The target is 4a-hydroxytetrahydrobiopterin dehydratase from an unclassified Hydrogenobaculum.

Target sequence: MEKLENGWIKNGKSITKTYFLENWDNITEFLIFITNLIKELDHHPDILFHTASKSITIFLTTHSSSGISEKDFEFAKRLDDWMMEHTQ

Starting nanobody, numbered sequentially along the chain: QVQLVESGGGLVQPGRSLRLSCAASGYISKYSRMAWYRQAPGKQRELVASIVIESYIKYADSVKGRFTISRDNGKNTVYLQMNSLKPEDTAVYYCNVGGRAYWGQGTQVTVSS

Computed backbone of the complex, before any changes:
């Protein structure tokens, strides 16, 4: 397990990060962002939504590359940029 | 990084309309939450309307049916069309992007006969 920048963890052929949200409105807004980003980038992470803890875990990998690619890093950066803008 | 400038406030009679604009300097993603808040004297700041993309829109109950939020991502601008204004709408209106990240200086709206 390898720690990357901004709280991403490399685990073999994938990178992962968990975001904690303050409330249900923030969760809804983040999910709207994520689904639109999936459509824009045509890249489909696995997502685990932990409802009790108000957290969302993102798993990024590129199956056609049999591991991590620039698509994964681009998606990760867009997620981090959105979260930074929407927190202080 | 991002500066927000509100405009369009003023003094109007009850029942009239105003259109607020908030222009951003710098890049704002089309996915960023944009919002209008207001604060009347002696009261806490409250959400008036918010918009994520063009279609996920929320309003405070007190303004539903009278106010319309919209955005023009090409101009980095969010708008608040305020119709059928009432004295209780009197407040300083603040533009917000990103929840807590960026705030404008506010524009005064006064509804009085």

All structures and outcomes here are computational predictions, untested by experiment.

What does G99Y do in the nanobody's CDR3?

Result: It is predicted to strengthen binding. Glycine has no steady contact, whereas tyrosine hydrogen-bonds to the target's E29 and lies against E29 and H86. The new contacts apparently outweigh the binder's Y56 losing touch with E29. This candidate becomes the current lead.

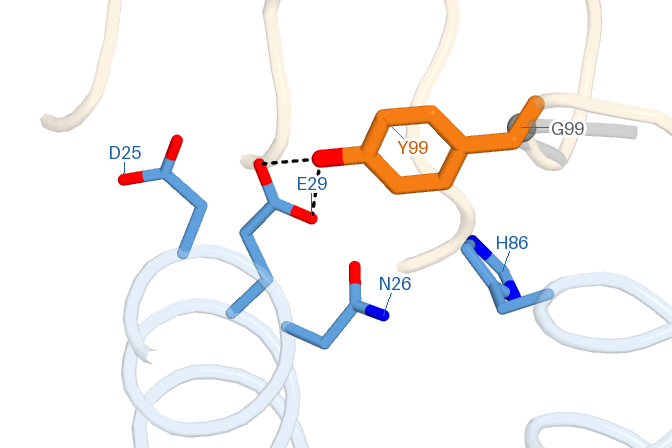
G99Y near the target's D25, N26, E29 and H86, with the old side chain gray, the new one orange and target residues blue. The close-ups each come from a single predicted structure, whose polar contacts are dashed; only those that persist from model to model count as bonds in the text.

How does Y56V fare in CDR2?

Result: Computed binding goes down sharply. Tyrosine rests against the target's T28 and I32, and with valine no reliable complex is predicted. The short, branched side chain probably cannot cover this patch as the ring does.

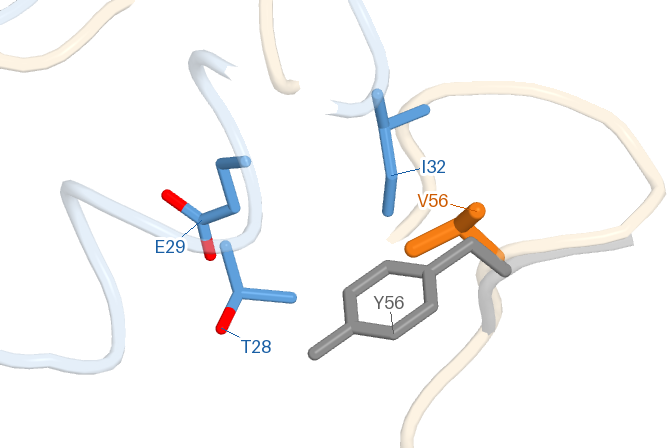
Y56V laid onto the earlier design's pose, with the target's T28, E29 and I32.

What happens with Y31L in CDR1?

Result: The candidate ranks lower. Tyrosine contacts the target's F33, N36 and E40, hydrogen-bonds to E40 and makes a backbone hydrogen bond with W82. Leucine keeps only F33 and N36, although the binder's Y56 regains E29. The lost bonds may contribute, but need not be the whole cause.

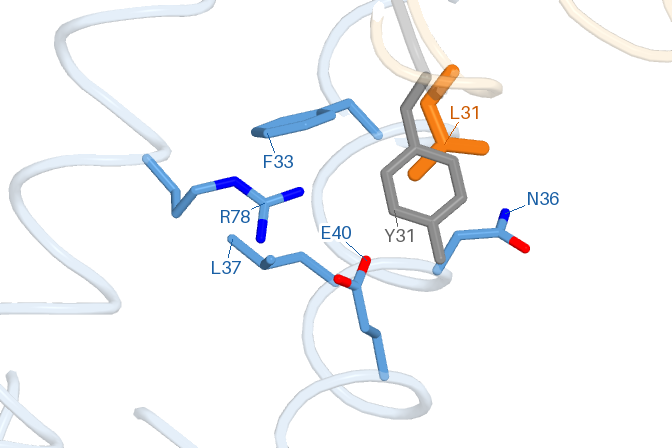
Y31L with the target's F33, N36, L37 and E40.

What is the effect of Y99F in CDR3?

Result: It is predicted to be strongly deleterious, leaving no dependable binding arrangement. Phenylalanine lacks the hydroxyl that presumably bonds to the target's E29. The original glycine lacks it too, so the trouble may be a bulky ring pressed against a carboxylate with no hydrogen bond to offer.

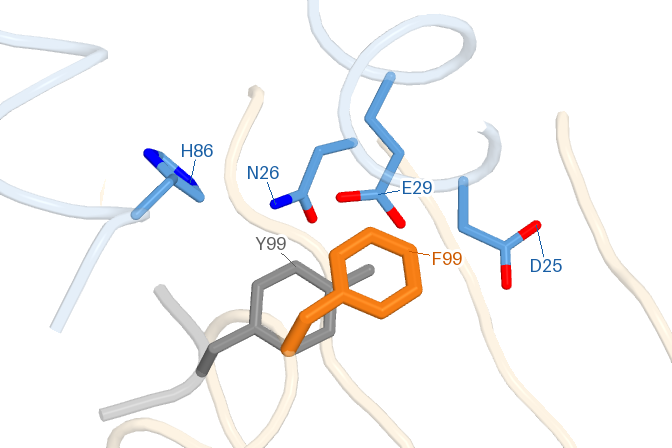
Y99F with the target's D25, N26, E29 and H86.

How does S32R in CDR1 compare?

Result: It ranks far lower. Serine hydrogen-bonds to the target's E85, while the arginine candidate cannot be placed on the target with confidence. Arginine could in principle pair with glutamate, but it is probably too large here.

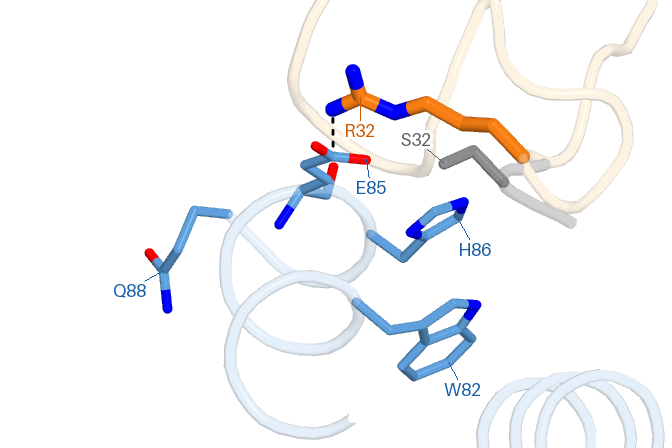
S32R with the target's W82, E85, H86 and Q88.

What about V52R in CDR2?

Result: This edit is predicted to weaken binding greatly. Valine sits against the target's E29, and arginine yields no trustworthy complex. Despite the opposite charges, a long side chain may not fit where a compact one does.

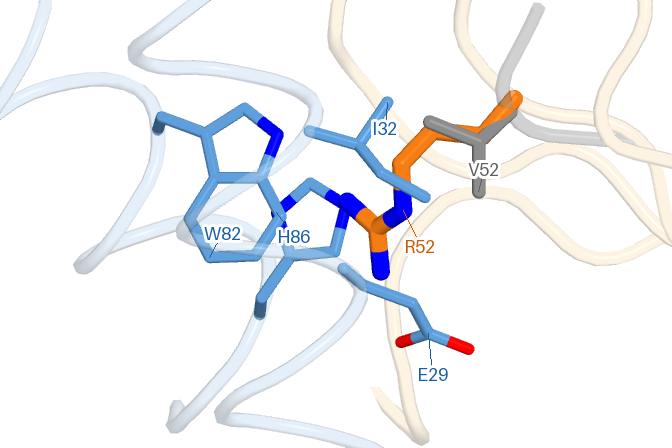
V52R laid onto the earlier design's pose, with the target's E29, I32, W82 and H86.

Where does G98R in CDR3 rank?

Result: It ranks much lower. Glycine only grazes the target's E85 and H86, and with arginine the docking becomes uncertain. The site may have little room, or the loop may need glycine's backbone flexibility.

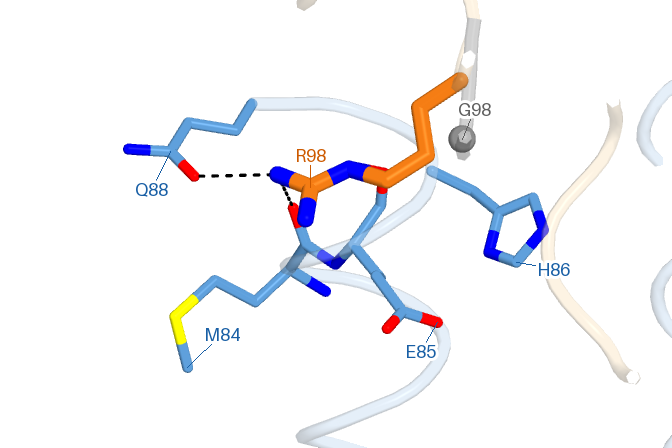
G98R with the target's M84, E85, H86 and Q88.

What does Y31S do in CDR1?

Result: It is predicted to be neutral. Serine gives up tyrosine's packing and hydrogen bonds, merely brushing the target's I32, F33, N36 and W82. The binder's R33 also loses its salt bridge to E29, while Y56 regains contact there. The contacts do not explain why serine is tolerated when leucine is not. The current lead keeps Y31.

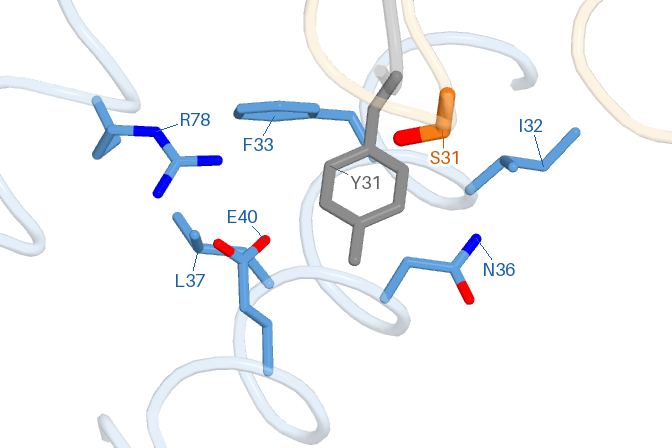
Y31S with the target's I32, F33, N36 and E40.

How does S32A fare in CDR1?

Result: Computed binding goes up. Alanine gives up serine's hydrogen bond to the target's E85 and only lightly meets W82, E85 and H86. However, the binder's S29 now bonds to E85 through both backbone and side chain, and Y27 settles against D81, though Y99 loses H86. The smaller residue seems to let the whole loop seat better. This candidate becomes the current lead.

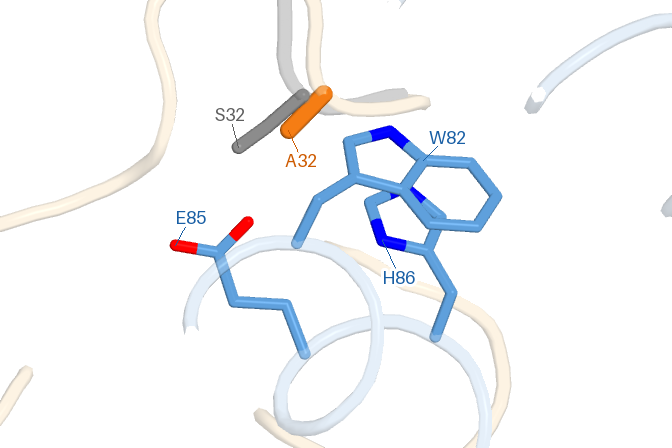
S32A with the target's W82, E85 and H86.

What happens with Y31W in CDR1?

Result: The edit is predicted to be beneficial. In the current lead, tyrosine contacts just the target's F33 and N36, and tryptophan extends this to L37 and E40. The binder's K30 gains a salt bridge to E40, while V52 loses contact with E29. The broader ring and new charge pair plausibly account for the gain, and W31 is carried forward.

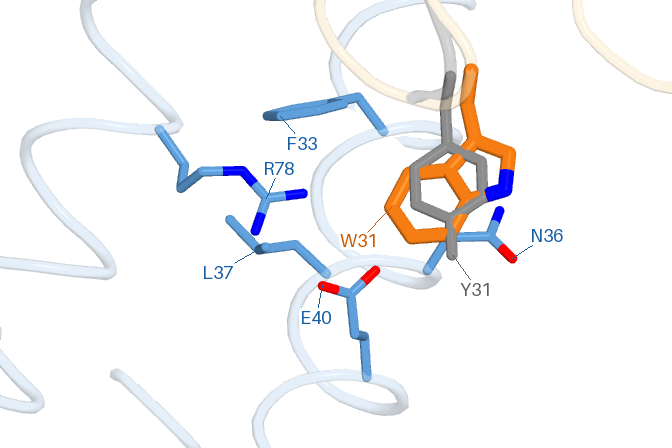
Y31W with the target's F33, N36, L37 and E40.

What is the effect of R100K in CDR3?

Result: Computed binding stays about level. Arginine skims the target's E22 and Q88. Lysine keeps the positive charge and lies more closely against Q88, but the binder's A101 loses its backbone hydrogen bond to that residue. These changes may cancel, and R100 stays.

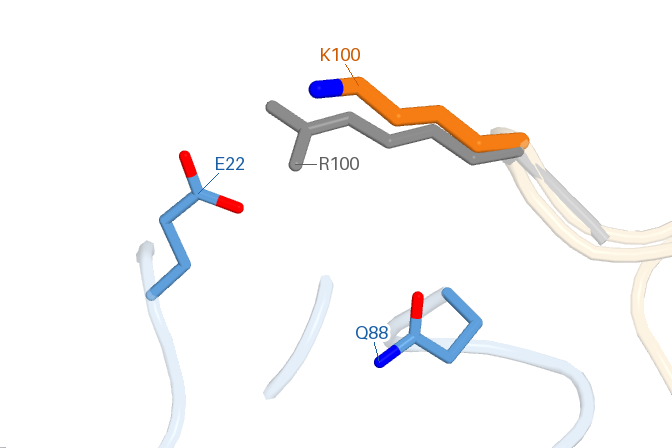
R100K with the target's E22 and Q88.

How does G98H in CDR3 compare?

Result: It is predicted to weaken binding substantially. Histidine turns glycine's faint contact into packing against the target's E85 and H86, with a hydrogen bond to E85, and the binder's Y99 regains H86. Yet in CDR1, Y27 loses its hydrogen bond and packing with D81, and S29 loses its side-chain bond to E85. As with arginine, added bulk seems disruptive, here at a neighboring loop's expense.

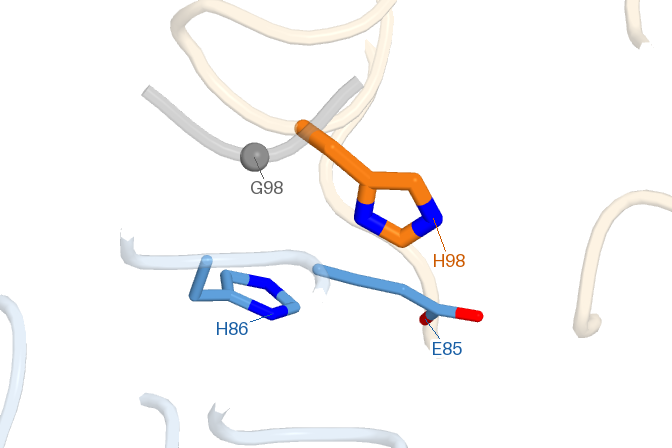
G98H with the target's E85 and H86.

Where does R100Y in CDR3 rank?

Result: It ranks lower. Tyrosine lies against the target's T87 and Q88, and the binder's A101 loses its backbone bond to Q88. Lysine loses that bond without penalty, so the cause more likely involves removing a flexible, positive side chain near the target's E22.

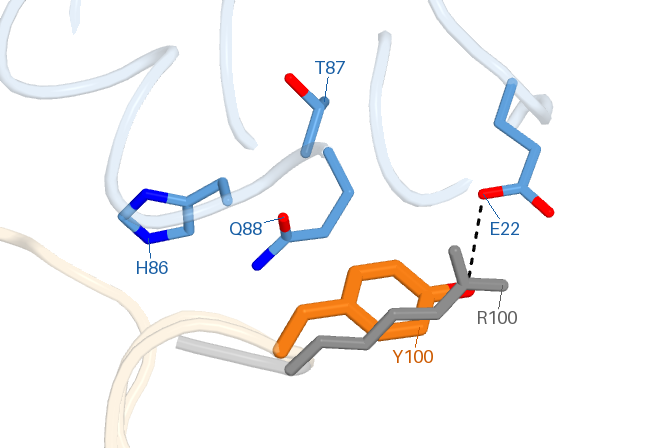
R100Y with the target's E22, T87 and Q88.

What about S29M in CDR1?

Result: Computed binding goes down steeply. Methionine touches the target's F33, D81, W82 and E85, but forfeits serine's hydrogen bonds to E85. The binder's Y27 also loses D81, and K30 loses its salt bridge to E40. Wider nonpolar contact appears to be a poor exchange for this polar network.

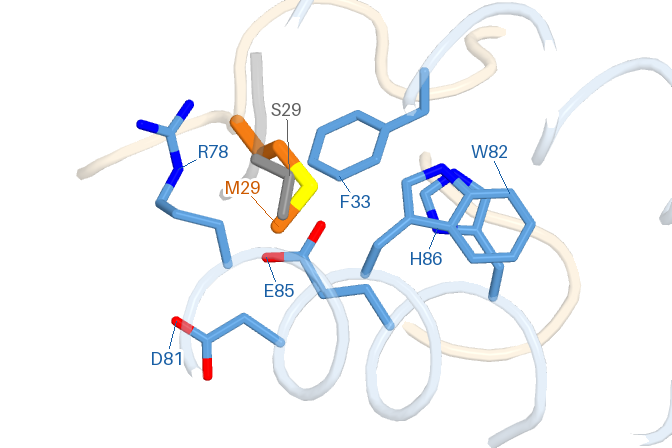
S29M with the target's F33, D81, W82 and E85.

What does A101M do in CDR3?

Result: It ranks about the same. Alanine rests against the target's E85 and forms a backbone-to-backbone hydrogen bond with Q88. Methionine trades these for packing against M84 and Q88, and the binder's Y99 regains H86. The exchange looks even, and A101 stays.

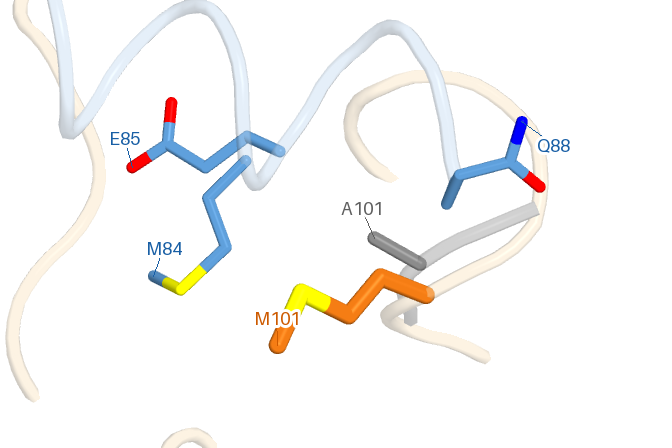
A101M with the target's M84, E85 and Q88.

What happens with A32S in CDR1?

Result: This reversal is predicted to be deleterious. Serine restores its hydrogen bond to the target's E85, and the binder's V52 and Y99 regain E29 and H86, respectively. But the bonds from Y27 to D81 and from A101 to Q88 disappear. Alanine is thus favored with either tyrosine or tryptophan at position 31, probably through its effect on surrounding contacts.

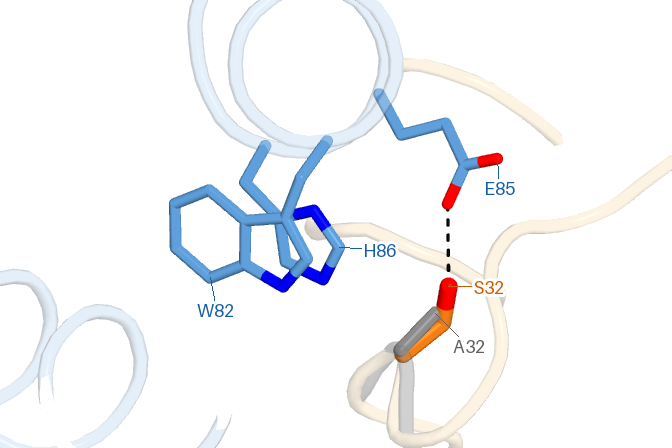
A32S with the target's W82, E85 and H86.

How does A101I fare in CDR3?

Result: It is predicted to be neutral. Isoleucine contacts the target's M84 in place of alanine's links to E85 and Q88, and the binder's Y99 regains H86. As with methionine, a larger hydrophobic side chain seems to shift contacts without a net gain, so the edit is not kept.

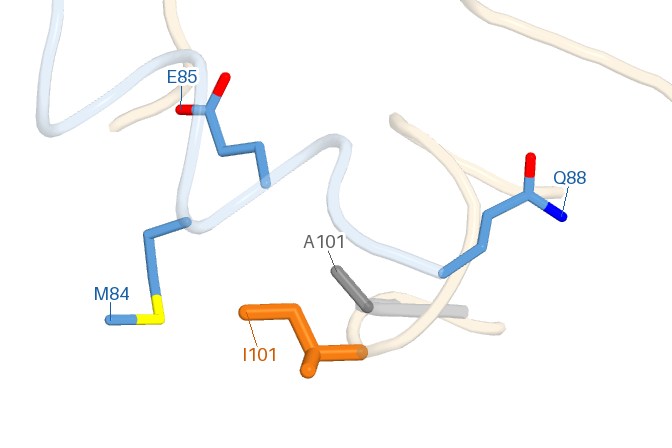
A101I with the target's M84, E85 and Q88.

The best design overall combines G99Y, S32A and Y31W. It ranks far higher than the start, and its interface is predicted with confidence.

Final sequence: QVQLVESGGGLVQPGRSLRLSCAASGYISKWARMAWYRQAPGKQRELVASIVIESYIKYADSVKGRFTISRDNGKNTVYLQMNSLKPEDTAVYYCNVGYRAYWGQGTQVTVSS

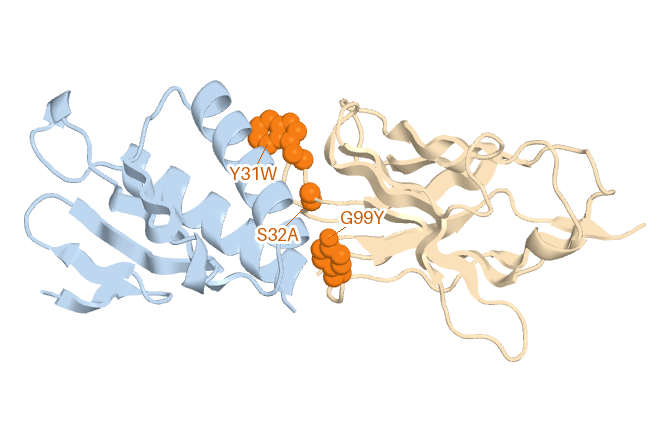
The final complex, with the target pale blue, the binder pale orange and side chains that differ from the start as orange spheres.

Against this largely helical, acidic surface, the predictions favor aromatic rings at three binder positions: W31 across the target's F33, N36, L37 and E40, Y56 over T28 and I32, and Y99, with its hydroxyl, at E29. The binder's V52 and I53 add hydrophobic contact with I32. Polar links complete the modelled interface, joining the binder's Y27 to the target's D81, S29 to E85, K30 to E40, K58 to D25, and R33, through a backbone bond, to H86.

The predictions also favor small residues near the target's E85, namely serine at binder position 29, alanine at 32 and glycine at 98. Position 100 accepts arginine or lysine, and 101 accepts alanine, methionine or isoleucine. They disfavor bulk at 29, 32 and 98, arginine at 52, leucine at 31, valine at 56, phenylalanine at 99 and tyrosine at 100. Nearby acidic residues are not reason enough to add arginine, and a new contact can cost more than it gains if it displaces CDR1.